Designing a minibinder against a glyoxalase superfamily protein

The target, a glyoxalase/bleomycin resistance protein/dioxygenase superfamily protein from Propionibacteriales: MGTVSFEGLVIFCADVEKSAAFYEGLLGLRRQSSDGDITLALPTKGNPEGAWLLLHKRHEGIDVTPHELGTFTVDDVDGLVERLRADGHRITSEPTDQPWGVREANVADPDGYTLTLSQPLPTASS

The starting design, a helical minibinder of 92 residues: SEKTLGELRRELRKAKDAAAFLRENPEARRFMRRNRVLARLEKLINADDPAAFQAQLKRFVDENPKELYKNPRALFFIHVLKVVTKAAVEAQ

The site spans target strands carrying V10, F12, Q32, S33, S34, I38, T39, W52, L54 and H56, and loops carrying E7, D35, G36, D37, H59, I62 and V64. The binder meets it mainly with helix 7, joined by helices 1 and 6. All structures and outcomes here are computed, and none has been confirmed by experiment. Each variant is built on and compared with the baseline, the best design so far. Changes always refer to binder residues.

What does R73Y/V83Q do? In helix 7, R73 forms a salt bridge with target E7, and V83 rests on target S33. The variant ranks lower, with no reliable binding position. Tyrosine cannot supply the positive charge and glutamine is longer and more polar than valine, so either could be responsible.

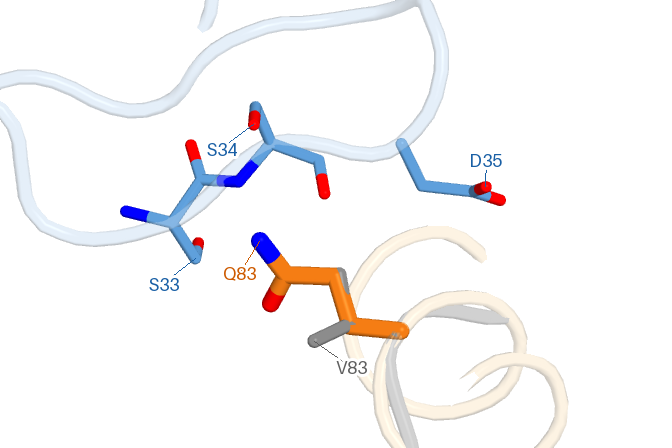
V83Q near target S33, S34 and D35, overlaid on the earlier pose, with the old side chain gray, the new one orange and target residues blue. Throughout, dashed lines are the polar contacts of just the one model drawn; the discussion ignores those that don't recur across predictions.

How does R9Q/F76N fare? R9 in helix 1 hydrogen-bonds to target Q32, and F76 in helix 7 lies against target T39 and W52. The pair is predicted to be deleterious. Q9 loses the bond and only grazes target W52, while N76 keeps W52 but loses T39. Both replacements may be too short, and asparagine offers little nonpolar surface.

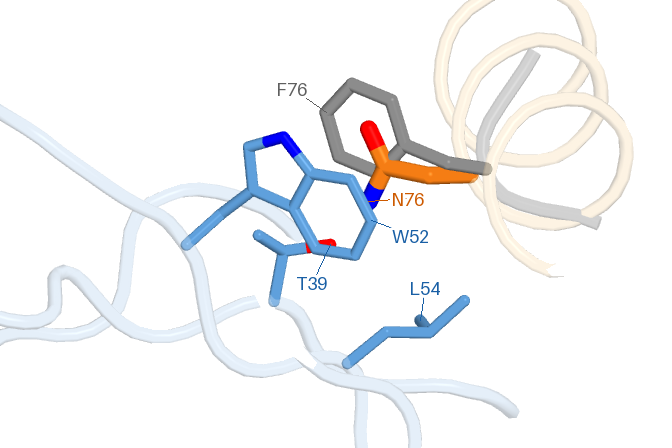
F76N beside target T39, W52 and L54.

What happens with D62S/H79K? D62 in helix 5 brushes target H59. H79 in helix 7 hydrogen-bonds to target S33 and T39 and sits against S34, D37 and L54. The variant ranks far lower, and its placement is uncertain. H79K is the likelier cause, since a flexible, charged lysine cannot copy a compact ring that both packs and hydrogen-bonds.

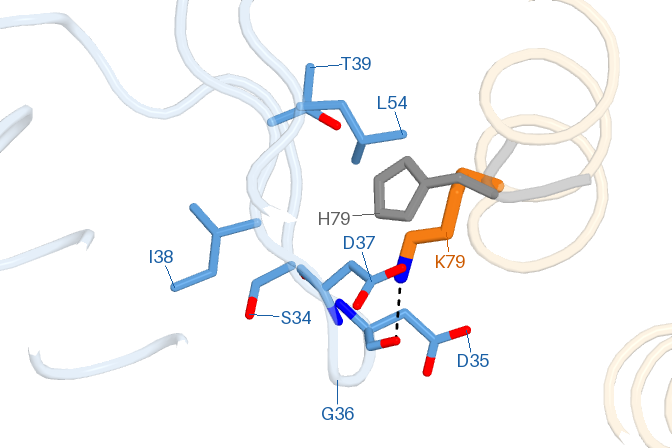
H79K among target S34, D35, D37, T39 and L54.

And L5N/L75S? L5 in helix 1 leans on target E7, and L75 in helix 7 covers target F12 and H56. This comes out far behind in the prediction, without a dependable pose. Both leucines become polar, and leaving the target's aromatic rings uncovered is plausibly the greater cost.

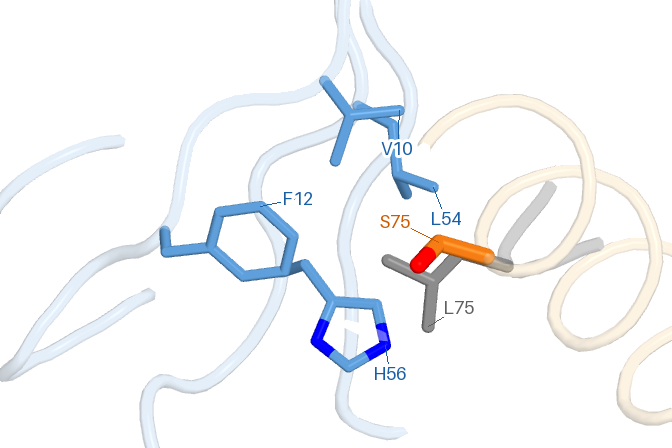
L75S facing target V10, F12, L54 and H56.

What is the effect of Y69H/P72F? Y69 in helix 6 nestles against target F12, I62 and V64, and P72 in helix 7 touches target V10. The prediction is strongly deleterious, with no clear docking position. Histidine may cover the hydrophobic patch poorly, or phenylalanine may crowd the space that proline occupies.

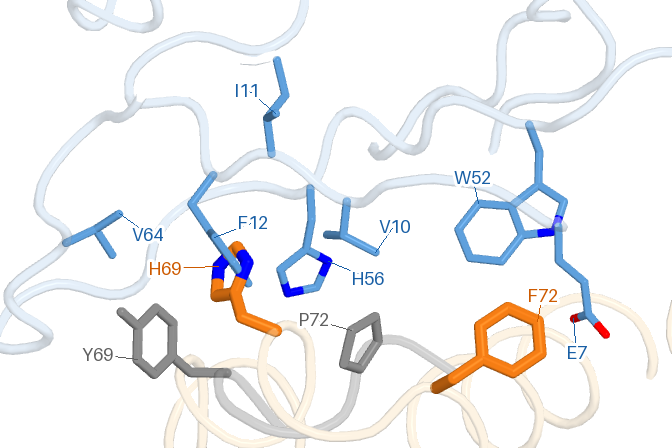
Y69H/P72F near target V10, F12, W52 and V64, overlaid on the earlier pose.

Where does D62F/K86R land? D62 has only its light touch on target H59, while K86 in helix 7 makes a salt bridge with target D35. The variant ranks higher and becomes the baseline. F62 still just grazes H59, and R86 keeps the bridge. Elsewhere, binder L75 gains target V10 and binder L5 leaves target E7. Arginine's broad charged group may suit the aspartate better, though neither change is tested alone.

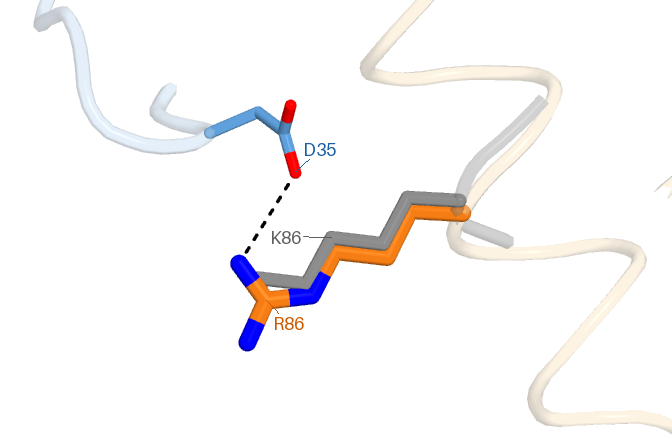
K86R beside target D35.

What about F62E/P72G? F62 skims target H59, and P72 is the binder's contact with target V10 at the start of helix 7. The variant ranks far lower and has no trustworthy pose. Glycine removes proline's packing surface and loosens the backbone, which could unsettle the helix, although position 62 also gains a charge.

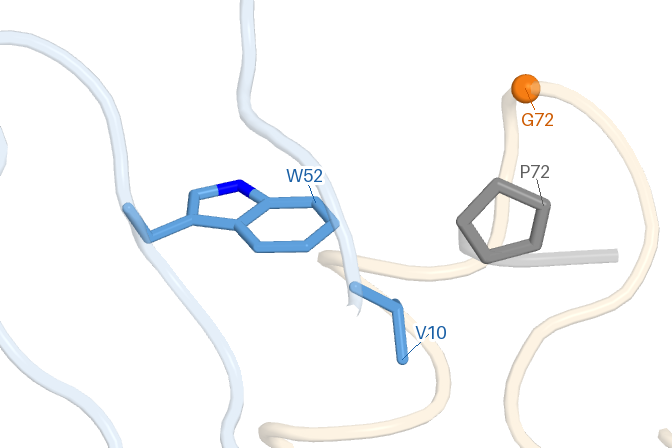
P72G near target V10 and W52, overlaid on the earlier pose.

How does K66E/P72G compare? K66 in helix 6 lies on target I62, and P72 again starts out against target V10. This too comes out far behind in the prediction, with its placement unresolved. Two large losses now share P72G, which points toward the glycine.

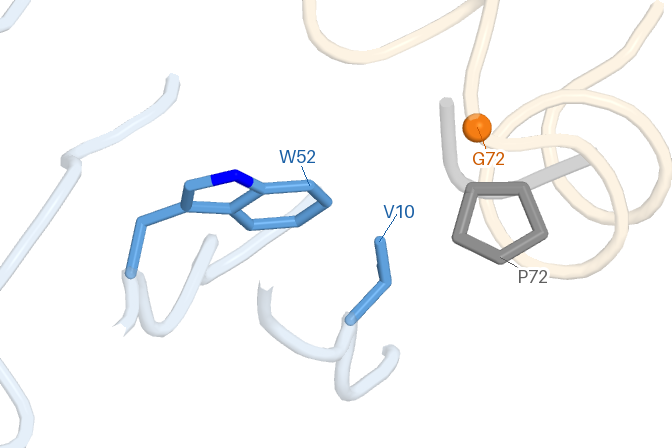
P72G beside target V10 and W52, with this variant overlaid on the earlier pose.

What comes of F62E/F76M? F62 is marginal to target H59, while F76 presses on target T39 and W52. The pair is predicted to be beneficial, and both changes enter the baseline. E62 remains marginal, and M76 keeps both of phenylalanine's partners. A flexible, nonpolar methionine may fit this surface more comfortably than a rigid ring, but the contacts alone do not explain the gain.

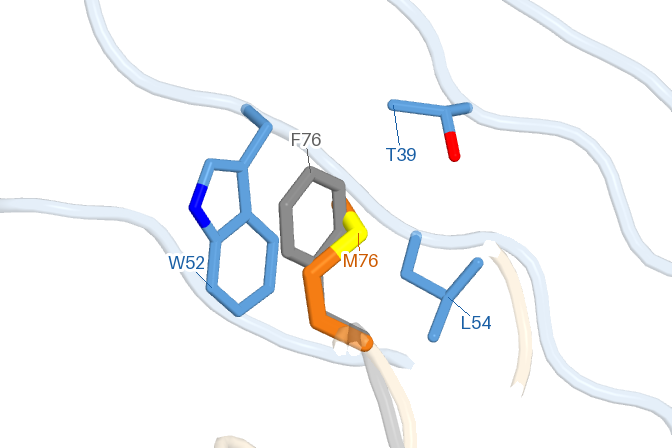
F76M against target T39, W52 and L54.

What does K66E/M76S do? K66 rests on target I62, and M76 spans target T39 and W52. The variant ranks far lower. E66 hardly reaches I62, S76 keeps only W52, and binder L75 loses target V10. Like asparagine, serine is probably too short and polar to fill position 76.

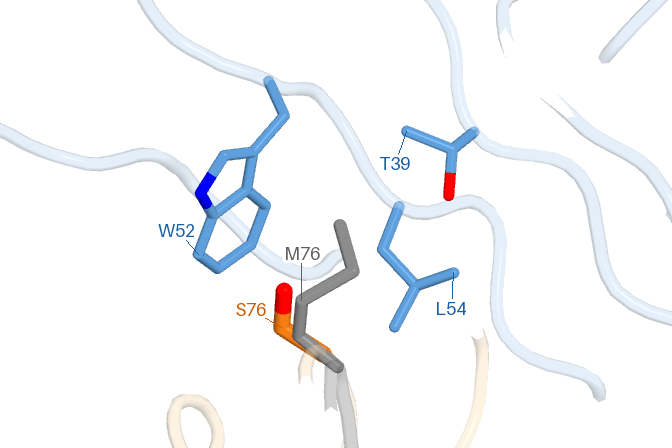
M76S beside target T39, W52 and L54.

How does T4Y/Y69R fare? T4, in a binder loop, brushes target E7, and Y69 now packs against target F12 and I62. The result is predicted to be strongly deleterious, with no settled pose. Arginine puts a charge where an aromatic ring meets hydrophobic side chains, a likelier problem than the change at peripheral T4.

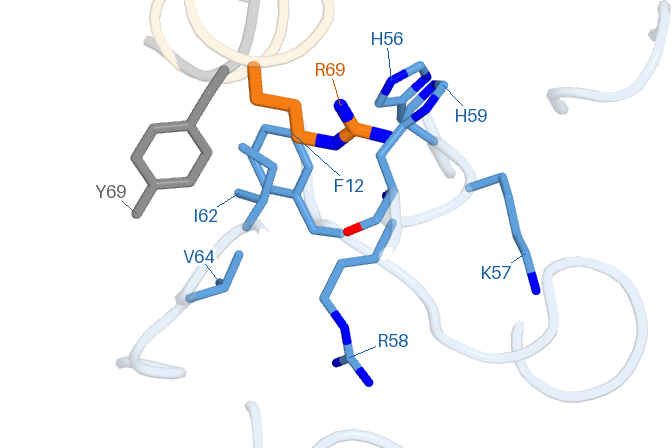
Y69R near target F12, H56, I62 and V64, overlaid on the earlier pose.

And E62P/Y69R? E62 grazes target H59, and Y69 has the same partners, target F12 and I62. The variant comes out far behind in the prediction and again cannot be placed reliably. Proline may distort helix 5, but a second large loss with Y69R strengthens the case for tyrosine.

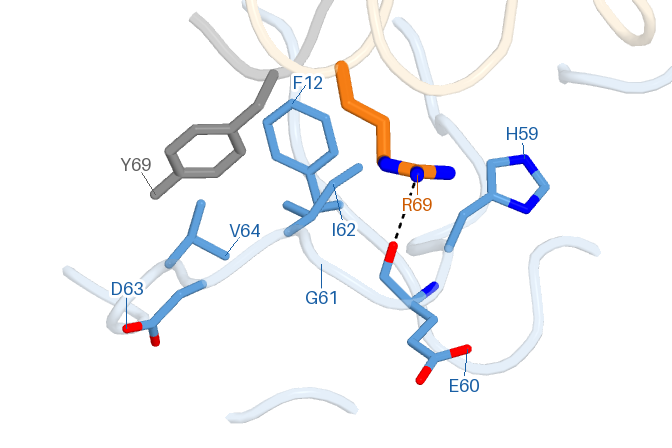
Y69R near target F12, H59, I62 and V64.

What happens with K66E/V80E? K66 contacts target I62, while V80 in helix 7 has no consistent target partner. The variant ranks higher, and both changes are carried forward. E66 still lies on I62, and E80 lightly touches target S33. These contacts do little to explain the gain. Glutamate's carbon chain can evidently stand in for lysine's, so the earlier losses with K66E probably owe more to P72G and M76S.

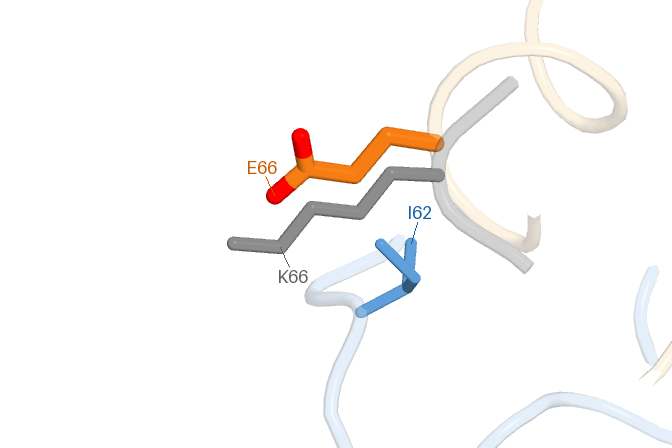
K66E beside target I62.

Where does R73S/M76G land? R73 pairs with target E7, and M76 now reaches target L54 as well as T39 and W52. The prediction is strongly deleterious. S73 has no stable contact, and G76 only skims W52 and L54. The variant gives up a salt bridge and a nonpolar side chain together, and both losses may matter.

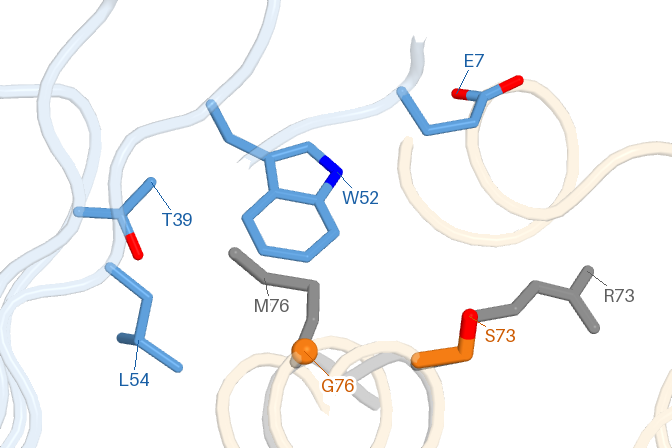
R73S/M76G facing target E7, T39, W52 and L54.

What about R9G/P65L? R9 hydrogen-bonds to target Q32 and lies against W52, while P65 in helix 6 touches target H59 and I62. The variant ranks lower. L65 keeps proline's partners, but G9 makes no lasting contact, and binder K82 loses its salt bridge with target D35. Binder R13 moves against target Q32, and binder Y69 gains hydrogen bonds to the backbone of target K57 and H59, apparently without making up the difference.

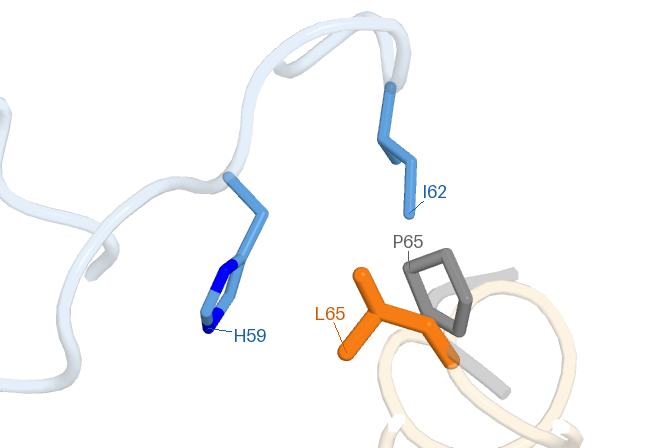
P65L beside target H59 and I62.

What is the effect of M76E/H79Q? M76 covers target T39, W52 and L54. H79 hydrogen-bonds to target S33 and packs against S34, D37 and L54. This comes out far behind in the prediction, with no convincing pose. Glutamate brings a charge onto a largely nonpolar surface, and glutamine, though able to hydrogen-bond, lacks histidine's ring. Either could disrupt the fit.

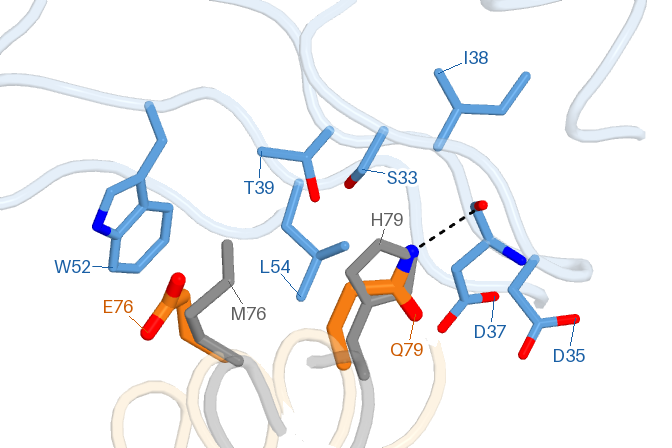
M76E/H79Q near target S33, D37, T39, W52 and L54.

How does L75A/M76L compare? L75 sits on target V10, F12 and H56, next to M76 on target T39, W52 and L54. The variant ranks far lower. A75 merely brushes L54 and H56, and L76 retains only W52. Binder Y69 gains contact with target R58 and a hydrogen bond to the H59 backbone. Both replacements are nonpolar, so size and shape seem to matter as well.

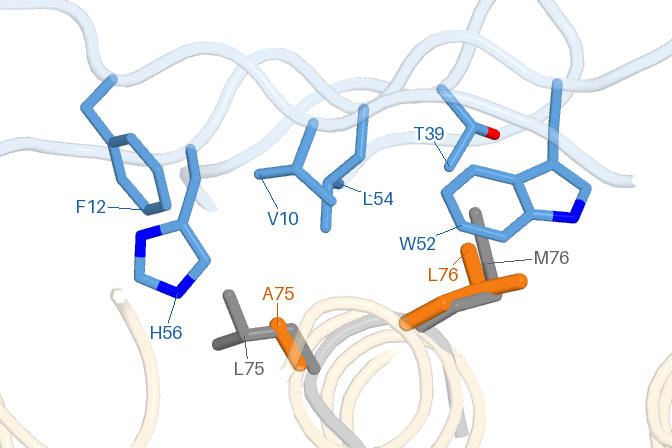
L75A/M76L facing target V10, F12, T39, W52, L54 and H56.

What comes of R9K/V83A? R9 engages target Q32 and W52, and V83 rests on target S33. The pair is predicted to be strongly deleterious. K9 keeps both interactions, while A83 only grazes target S33, S34 and D35. Binder R13 adds a hydrogen bond to target Q32, and binder H79 reaches target I38. Lost valine packing may contribute, but the contacts do not account for so large a drop.

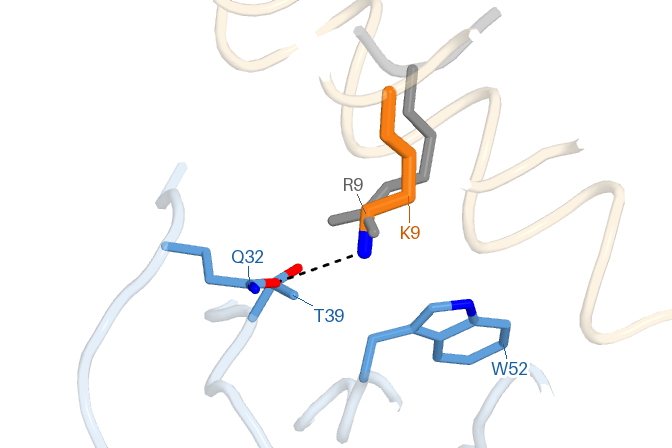
R9K beside target Q32, T39 and W52.

What does L75D/K82R do? L75 covers target V10, F12 and H56, and K82 in helix 7 forms a salt bridge with target D35. The variant ranks far lower. R82 keeps the bridge. D75 hydrogen-bonds to target H56 and touches L54, but leaves V10 and F12. A polar bond seems a poor exchange for that hydrophobic contact, consistent with the losses seen with serine and alanine.

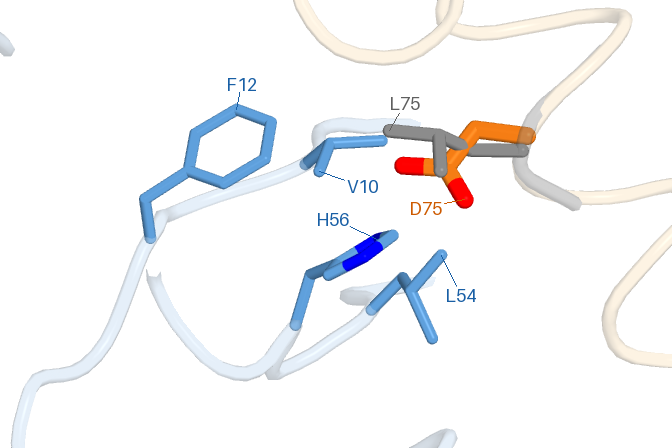
L75D among target V10, F12, L54 and H56.

The best design overall carries D62E/K66E/F76M/V80E/K86R. It ranks far higher than the start, and its interface is predicted with confidence.

Its sequence: SEKTLGELRRELRKAKDAAAFLRENPEARRFMRRNRVLARLEKLINADDPAAFQAQLKRFVEENPEELYKNPRALMFIHELKVVTRAAVEAQ

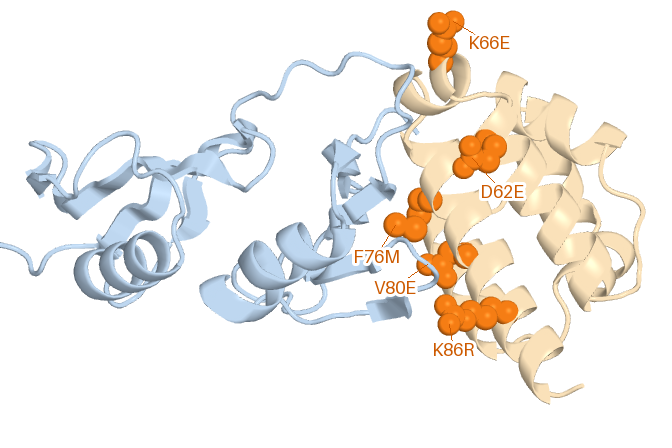
The final complex, with the target pale blue, the binder pale orange and side chains that differ from the start as orange spheres.

So what does this target want from a binder? The predictions favor a hydrophobic center: tyrosine at binder position 69 against target F12, I62 and V64, leucine at 75 over target V10, F12 and H56, and methionine at 76 across target T39, W52 and L54, where phenylalanine also serves. They favor keeping proline at 72, histidine at 79 to bond with target S33, and valine at 83 to pack beside it.

Around that center, the favored binder residues are positively charged: R73 for target E7, K82 and R86 for target D35, and R9 for target Q32 and W52. Positions 62, 66 and 80 accept glutamate. Because the changes come in pairs, each preference remains an inference. The predictions argue most consistently against glycine at 72, arginine at 69, replacing H79, and small, polar or acidic side chains at 75 and 76.